Scientist: The starting design is an antibody Fv against a bacteriocin immunity protein from Listeria weihenstephanensis.

Target sequence: MEQGSKQLVHELYNSLEQPDMKEVKDALLKVYAKLKDEDSKDNIALIGPLVKFIYFTAFAQKLHFNEEQNKLIGKLSDIGKTAHPEGLLRPSIRPF

Starting design: VH: EVQLVESGGGLIQPGGSLRLSCAASGLTSSNDYQSWVRQAPGKGLEWVSVILGGDFTIYADSVKGRFTISRDNSKNTLYLQMNSLRAEDTAVYYCARDGNGDESWGQGTLVTVSS VL: DIQMTQSPSSLSASVGDRVTITCQASQDIEKFRNWYQQKPGKAPKLLIYDNSKRDTGVPSRFSGSGSGTDFTFTISSLQPEDIATYYCQQGSYDSLTFGQGTRLEIK

Predicted starting complex, target first:
Amino acid sequence: MEQGSKQLVHELYNSLEQPDMKEVKDALLKVYAKLKDEDSKDNIALIGPLVKFIYFTAFAQKLHFNEEQNKLIGKLSDIGKTAHPEGLLRPSIRPF
Amino acid sequence: EVQLVESGGGLIQPGGSLRLSCAASGLTSSNDYQSWVRQAPGKGLEWVSVILGGDFTIYADSVKGRFTISRDNSKNTLYLQMNSLRAEDTAVYYCARDGNGDESWGQGTLVTVSS
Amino acid sequence: DIQMTQSPSSLSASVGDRVTITCQASQDIEKFRNWYQQKPGKAPKLLIYDNSKRDTGVPSRFSGSGSGTDFTFTISSLQPEDIATYYCQQGSYDSLTFGQGTRLEIK
Repeated sequence: MEQGSKQLVHELYNSLEQPDMKEVKDALLKVYAKLKDEDSKDNIALIGPLVKFIYFTAFAQKLHFNEEQNKLIGKLSDIGKTAHPEGLLRPSIRPF
Repeated sequence: EVQLVESGGGLIQPGGSLRLSCAASGLTSSNDYQSWVRQAPGKGLEWVSVILGGDFTIYADSVKGRFTISRDNSKNTLYLQMNSLRAEDTAVYYCARDGNGDESWGQGTLVTVSS
Repeated sequence: DIQMTQSPSSLSASVGDRVTITCQASQDIEKFRNWYQQKPGKAPKLLIYDNSKRDTGVPSRFSGSGSGTDFTFTISSLQPEDIATYYCQQGSYDSLTFGQGTRLEIK
């Protein structure tokens, strides 16, 4: 039942057809290149900051996600919270 | 149109606590971005906190550790729990909400922190 | 924290004038540059978001531009209803700050 984070990032990237999604797509691609095929603590450590970056970018640029996109971001959010929701989601998302 | 109404402001002594509420009506989404912004009497705007999608929260340095932003989407209400209040927290507190490029603001609730 | 320097602190202009207000951040702004209008006794109103985009229902005489640490807000032809205090706001990924405001009056 469980999709891996790498597959979810791939699907989200492909779903973003709108021209205003460039910054979100660039971040998805950068993280995708670092993800391992199986989810690990290393993958989860990347996914938490990625999700925060996506939501903050959407806030800043007033981006709108459709129903499919929101589901994918939600699944990634759940994965990113499984290790240490507060500690691993600490504020700097720039390093990736 | 989304309408926002703040409540819970009042007079409190330093060190005290207050909880502000911001009730929303109209068409809203659980992933809307919701903020608290304050304005001391006769002064400029100061951002306090925002809650994002996925319930990620960000705080101004001046309130970290003392204030907590939260929301109850079933009641369509945003909250600000303010603890360890100081005189410099005296301000009108506004809530703001934005989900699709249409930012709405409440009319503010006054918090006065004084002996 | 990023410090914001907004200029001028007050301004008097005639109806029909072009008005320009500037903000300078202490370091590069990563995410957004916003402009707000606040009339006396009222809540702030967002006019410009993400550097140059007008919010819903904002008249075309209001515009924004800028890059790096500097950004500007322009009213192309001042109207009587534009009397207000204007605030810039910057957003970096963990920091949102307002400028100190510019009070705009009509001569």

How does it sit?

Colleague: Every structure and binding effect here is computed, not measured. H: and L: mark the heavy and light chains, each numbered sequentially; unprefixed residues are the target's.

The binder covers a helix bearing Tyr55, Phe56, Phe59 and Ala60. H:Tyr33, H:Leu52, H:Phe56, L:Phe32 and L:Leu96 help enclose this hydrophobic patch. Around it, H:Asp98 forms a salt bridge with Lys62, L:Lys31 with Glu23 and L:Glu30 with Arg94, while the H:Gly54 backbone hydrogen-bonds to Lys81.

Scientist: Can H:p.Asp98Tyr with L:p.Asp50Trp be regarded as beneficial for engaging the target?

Colleague: No, the pair is predicted to be inconsequential. In CDR-H3, tyrosine gives up the Lys62 salt bridge and finds no lasting partner. In CDR-L2, tryptophan keeps Gln61 and adds Ala60, but L:Lys31 loses Glu23. The extra nonpolar contact may offset the lost charge pairs.

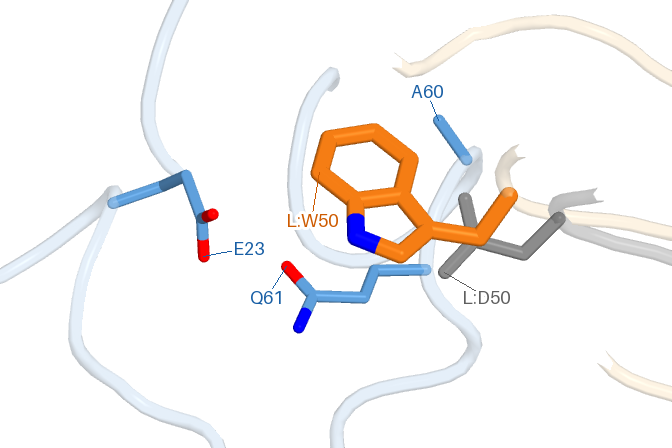
L:p.Asp50Trp near Glu23, Ala60 and Gln61, with the old side chain gray, the new one orange and target residues blue. Dashes in these pictures mark polar contacts in a single prediction; a bond that most other predictions lack is treated as absent in the text.

Scientist: Would you expect H:p.Phe56Ile, L:p.Glu30Gln and L:p.Tyr93Lys to loosen the hold?

Colleague: No, the modelled hold is about unchanged. The smaller isoleucine in CDR-H2 keeps Lys52 and Tyr55 but drops Val51 and Leu89, and both light-chain positions release Arg94. H:Asn31 gains a hydrogen bond to Asn70, so the lost contacts may be dispensable or compensated.

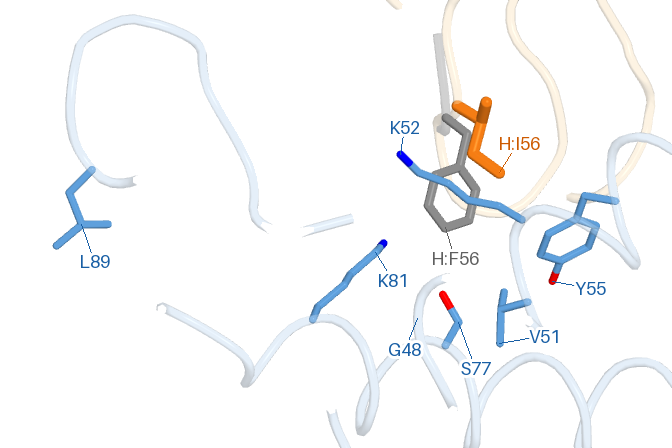
H:p.Phe56Ile near Val51, Lys52, Tyr55 and Leu89.

Scientist: Rank L:p.Phe32Val against the baseline: which binds more strongly?

Colleague: The baseline, by prediction. This CDR-L1 ring lies against Phe56, Phe59 and Ala60; valine reaches only Ala60 and Gln61. Losing the aromatic contacts probably costs more than new CDR-H3 hydrogen bonds to His64 return.

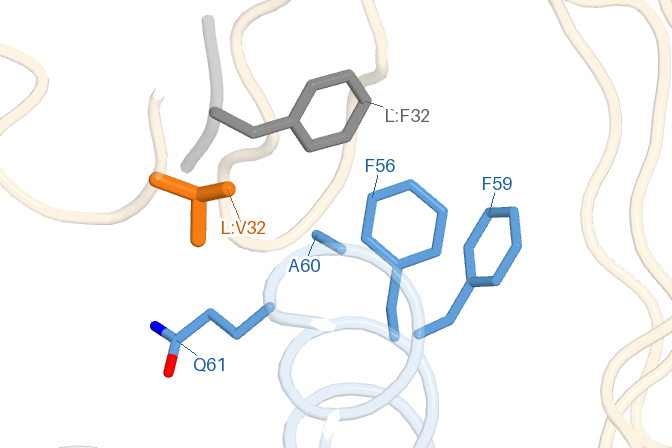
L:p.Phe32Val near Phe56, Phe59, Ala60 and Gln61.

Scientist: Does H:p.Tyr33Leu weaken or strengthen binding?

Colleague: Neither; predicted binding is steady. Leucine in CDR-H1 gives up Ala58 but retains Phe59. H:Val50 and H:Leu52 slip off Phe59, while H:Asn31 picks up Tyr55. An aliphatic side chain apparently suffices in this setting.

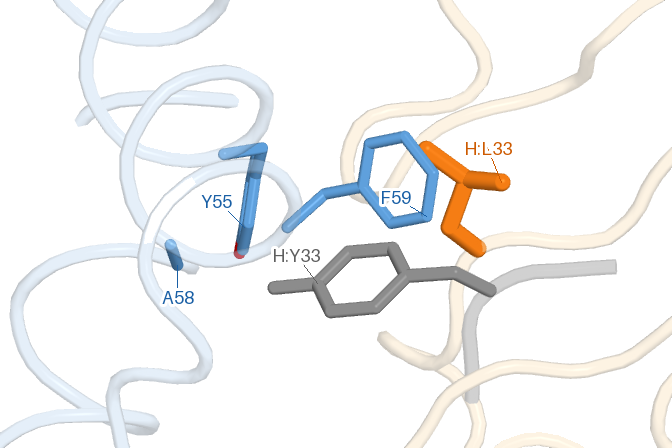
H:p.Tyr33Leu near Tyr55, Ala58 and Phe59.

Scientist: Tell me if H:p.Gly54Thr, H:p.Gly101Leu and L:p.Glu30Asp compromise binding.

Colleague: Yes, computed binding is compromised. Threonine in CDR-H2 loses the backbone bond to Lys81, leucine in CDR-H3 finds no stable partner, and the shorter aspartate only grazes Arg94. H:Leu52 also leaves Phe56 and Phe59. Any of these could contribute.

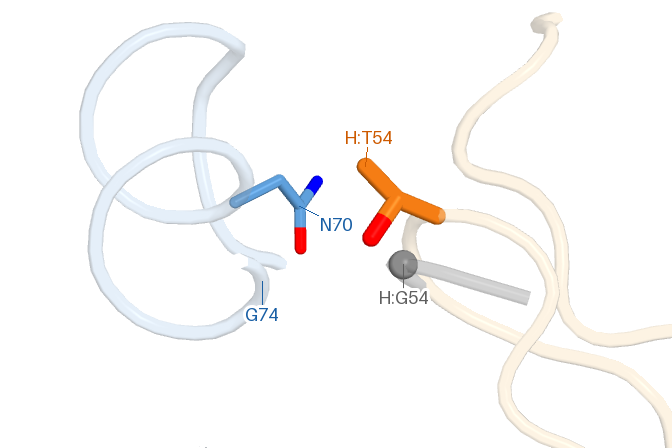
H:p.Gly54Thr near Asn70 and Gly74, with the old binder laid onto the new pose.

Scientist: Are H:p.Leu52Val, H:p.Glu103Ile and L:p.Phe32His beneficial together?

Colleague: No, they are predicted to be severely detrimental. Valine keeps only Tyr55 and histidine merely brushes Gln61, so both positions abandon Phe56 and Phe59. Isoleucine settles against Lys62, but the H:Asp98 salt bridge breaks and the binder moves. Uncovering the hydrophobic patch from both chains is a likely cause.

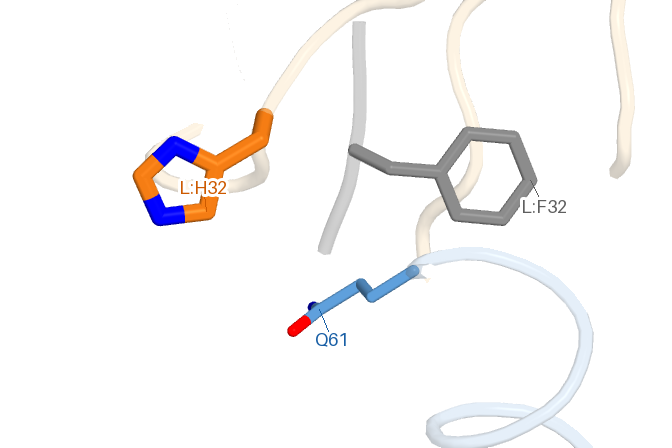
L:p.Phe32His near Gln61, with the old binder laid onto the new pose.

Scientist: Would you expect H:p.Gly53Tyr with H:p.Phe56Val to loosen the hold?

Colleague: Yes, it loosens in the model. Where glycine skimmed Tyr55, tyrosine rests against it and Phe65, but valine surrenders Val51, Lys52 and Leu89. Isoleucine was tolerated at H:56 in another combination, so either valine is too small or the new ring suits CDR-H2 poorly.

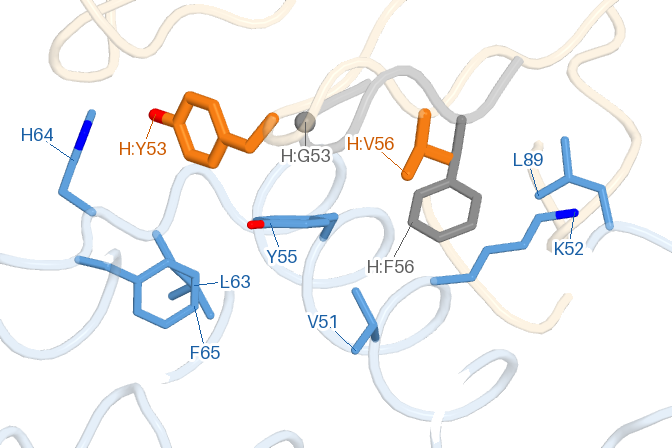
H:p.Gly53Tyr and H:p.Phe56Val near Val51, Lys52, Tyr55, Phe65 and Leu89.

Scientist: Which binds more strongly, the baseline or a mutant with H:p.Tyr33Trp and H:p.Gly54Ser?

Colleague: The baseline is predicted to. Tryptophan extends beyond Ala58 and Phe59 to Lys62, Leu63 and His64, and serine hydrogen-bonds to Tyr55 and Ser77. Yet the Lys81 bond disappears, and H:Phe56 leaves Val51 and Tyr55. The new contacts may come at the expense of the loop's fit.

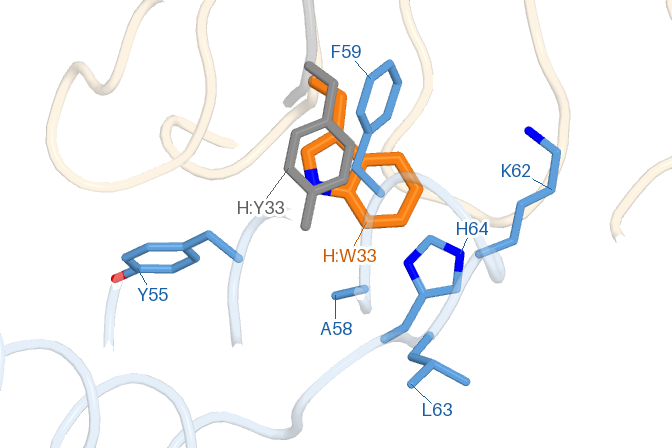
H:p.Tyr33Trp near Ala58, Phe59, Lys62, Leu63 and His64.

Scientist: Do H:p.Gly54Glu, L:p.Lys31Tyr and L:p.Phe32Met weaken or strengthen binding?

Colleague: They weaken predicted binding. Glutamate loses the backbone bond to Lys81, although H:Asp55 now pairs with that lysine. Tyrosine trades the Glu23 salt bridge for Phe53 contact and an Arg94 hydrogen bond. Methionine retains Phe59 and Ala60 but misses Phe56, perhaps lacking a ring's flat face. Their separate effects are unresolved.

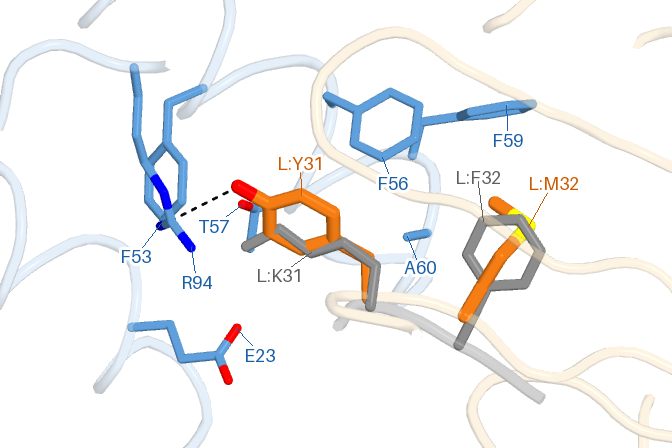
L:p.Lys31Tyr and L:p.Phe32Met near Glu23, Phe53, Phe56, Phe59 and Arg94.

Scientist: Tell me if L:p.Phe32Tyr, L:p.Asp50Glu and L:p.Asp94Tyr compromise binding.

Colleague: Yes, heavily, according to the prediction. L:Tyr32 hydrogen-bonds to Gln61 but leaves Phe56 and Phe59, while L:Glu50 maintains the Gln61 contact. In CDR-L3, L:Tyr94 meets Lys52, Phe56 and Pro91, where aspartate had little contact. The lost aromatic packing may matter, but the contacts don't explain so large a drop.

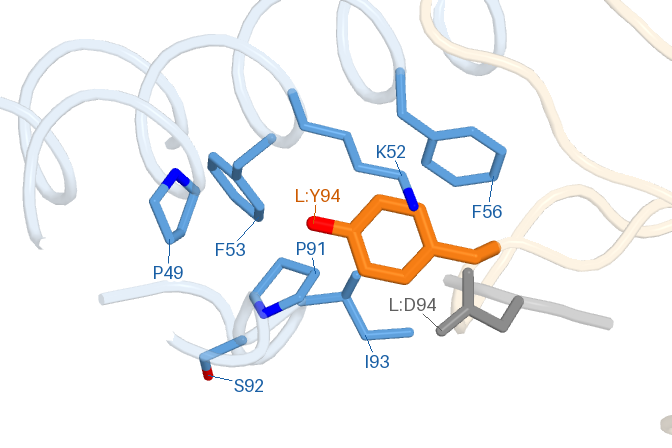
L:p.Asp94Tyr near Lys52, Phe56 and Pro91.

Scientist: Can H:p.Gly53Phe with L:p.Phe32Leu be regarded as beneficial?

Colleague: No, the computed effect is detrimental. The new phenylalanine reaches Tyr55, Phe65 and Asn70, but leucine loses hold of the hydrophobic patch. The binder repositions, and Glu23 loses L:Lys31 and sits near the like-charged L:Glu30, which probably adds repulsion.

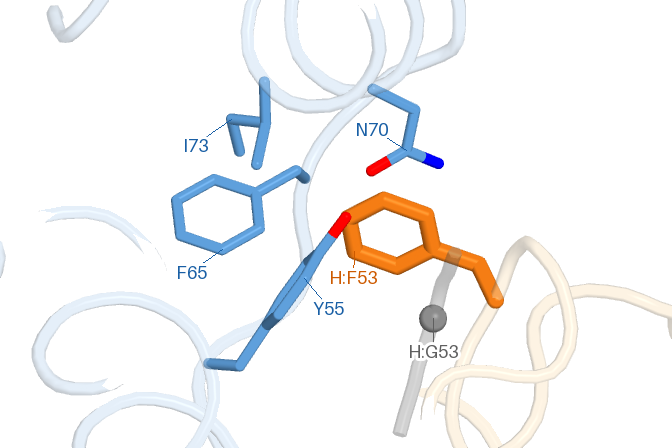
H:p.Gly53Phe near Tyr55, Phe65 and Asn70, with the old binder laid onto the new pose.

Scientist: Would you expect H:p.Gly53Pro with L:p.Gly91Leu to loosen the hold?

Colleague: No, they are predicted to tighten it, and this mutant becomes the baseline. Proline nestles against Tyr55 and may stiffen CDR-H2. In CDR-L3, leucine reaches Phe56, Phe59 and Ala60, where glycine had no consistent contact. Filling that space plausibly outweighs neighbours losing some contact with those rings, though neither substitution is tested alone.

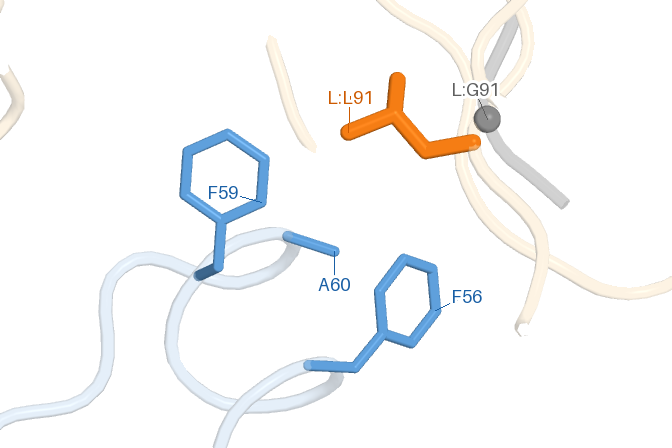
L:p.Gly91Leu near Phe56, Phe59 and Ala60.

Scientist: Rank H:p.Pro53Tyr, L:p.Tyr49Ile and L:p.Leu96Arg together against that baseline.

Colleague: The baseline is predicted to bind far more strongly. The mutant has no reliable placement, so its contacts can't be read. It replaces the proline beside Tyr55 and the framework ring against Gln61 and Lys62. It also puts a charge where leucine met Phe59, which could be costly to bury.

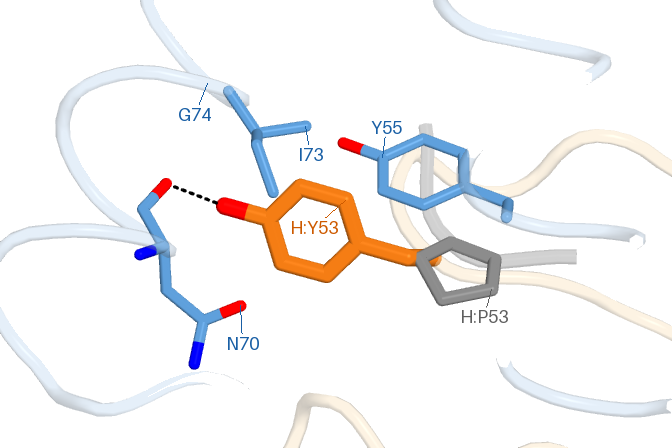
H:p.Pro53Tyr near Tyr55, Asn70, Ile73 and Gly74.

Scientist: Do H:p.Gly99Thr, L:p.Lys31Ser and L:p.Phe32Tyr weaken or strengthen binding?

Colleague: They strengthen modelled binding, and all are carried forward. Neither H:99 nor L:31 holds the target before or after, and tyrosine preserves phenylalanine's contacts with Phe56, Ala60 and Gln61. The gain may be indirect: H:Asp98 meets Phe59, the H:Gly101 backbone bonds to Lys62, and L:Glu30 pairs with Arg94. L:Tyr32 appeared in a much poorer mutant earlier, so its surroundings seem to matter.

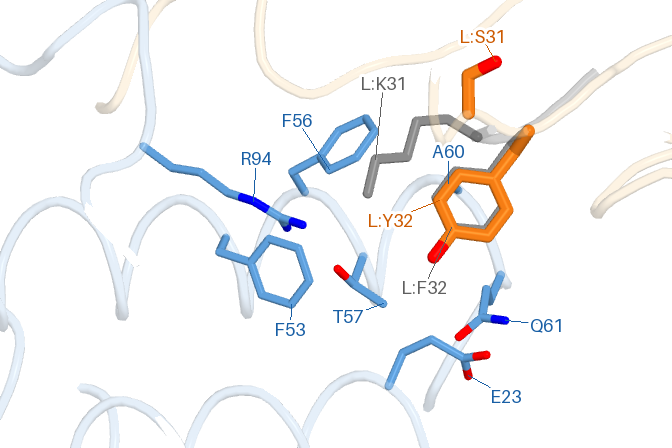
L:p.Phe32Tyr and L:p.Lys31Ser near Glu23, Phe56, Ala60, Gln61 and Arg94.

Scientist: Tell me if H:p.Gly54Val compromises binding.

Colleague: It doesn't; predicted binding strengthens, giving a new baseline. Valine adds contact with Tyr55 and Ser77 while keeping the backbone bond to Lys81, and H:Tyr33 moves from Tyr55 toward Leu63 and His64. Threonine, serine and glutamate all lost the Lys81 bond, so a small nonpolar group may fit better, although those mutants had other substitutions and lacked H:Pro53.

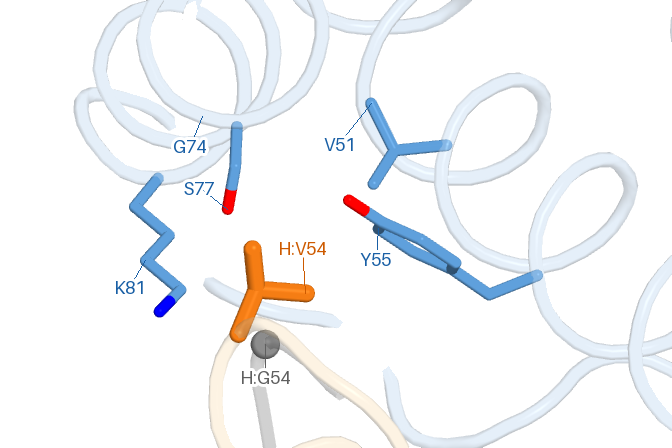
H:p.Gly54Val near Tyr55, Ser77 and Lys81.

Scientist: Can H:p.Tyr33His with L:p.Tyr49Trp be regarded as beneficial?

Colleague: No, the prediction is strongly detrimental. Histidine keeps Phe59 but loses Ala58, His64 and the hydrogen bond to the Leu63 backbone; H:Asp98 also loses its bond to His64. Tryptophan meets Gln61 and Lys62 as tyrosine did. That points to histidine, but leucine was tolerated there in the starting design, so its polarity, the changed surroundings or tryptophan's bulk could be responsible.

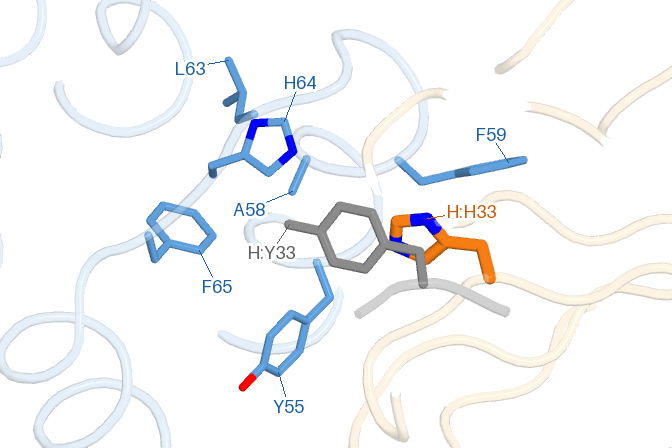
H:p.Tyr33His near Ala58, Phe59, Leu63 and His64.

Scientist: Which design comes out best overall?

Colleague: The one carrying H:p.Gly53Pro, H:p.Gly54Val, H:p.Gly99Thr, L:p.Lys31Ser, L:p.Phe32Tyr and L:p.Gly91Leu. It is predicted to bind far better than the start, with a confidently modelled interface.

Final design: VH: EVQLVESGGGLIQPGGSLRLSCAASGLTSSNDYQSWVRQAPGKGLEWVSVILPVDFTIYADSVKGRFTISRDNSKNTLYLQMNSLRAEDTAVYYCARDTNGDESWGQGTLVTVSS VL: DIQMTQSPSSLSASVGDRVTITCQASQDIESYRNWYQQKPGKAPKLLIYDNSKRDTGVPSRFSGSGSGTDFTFTISSLQPEDIATYYCQQLSYDSLTFGQGTRLEIK

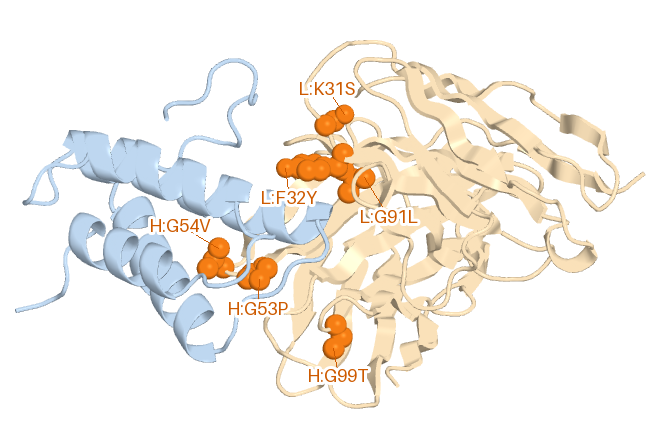
The whole final complex, with the target pale blue, the binder pale orange and side chains that differ from the start as orange spheres.

Scientist: What does this target want from a binder?

Colleague: The predictions favor close, nonpolar coverage of Tyr55, Phe56, Phe59 and Ala60. That means phenylalanine or tyrosine at L:32, leucines at H:52, L:91 and L:96, and compact residues beside Tyr55, namely H:Pro53 and H:Val54, with the backbone bond to Lys81 intact.

Around the rim they favor polar partners. H:Tyr33 bridges Phe59 and the Leu63 backbone, CDR-H3 offers acidic side chains to Lys62 and hydrogen bonds to His64, and L:Tyr49 and L:Asp50 meet Gln61. Individual salt bridges appear more negotiable than the hydrophobic centre.

They disfavor shrinking L:32 and, on the evidence of combined substitutions only, large rings at H:53, polar side chains at H:54, histidine at H:33 and charge against Phe59. Added bulk tends to disappoint when existing contacts are lost along the way.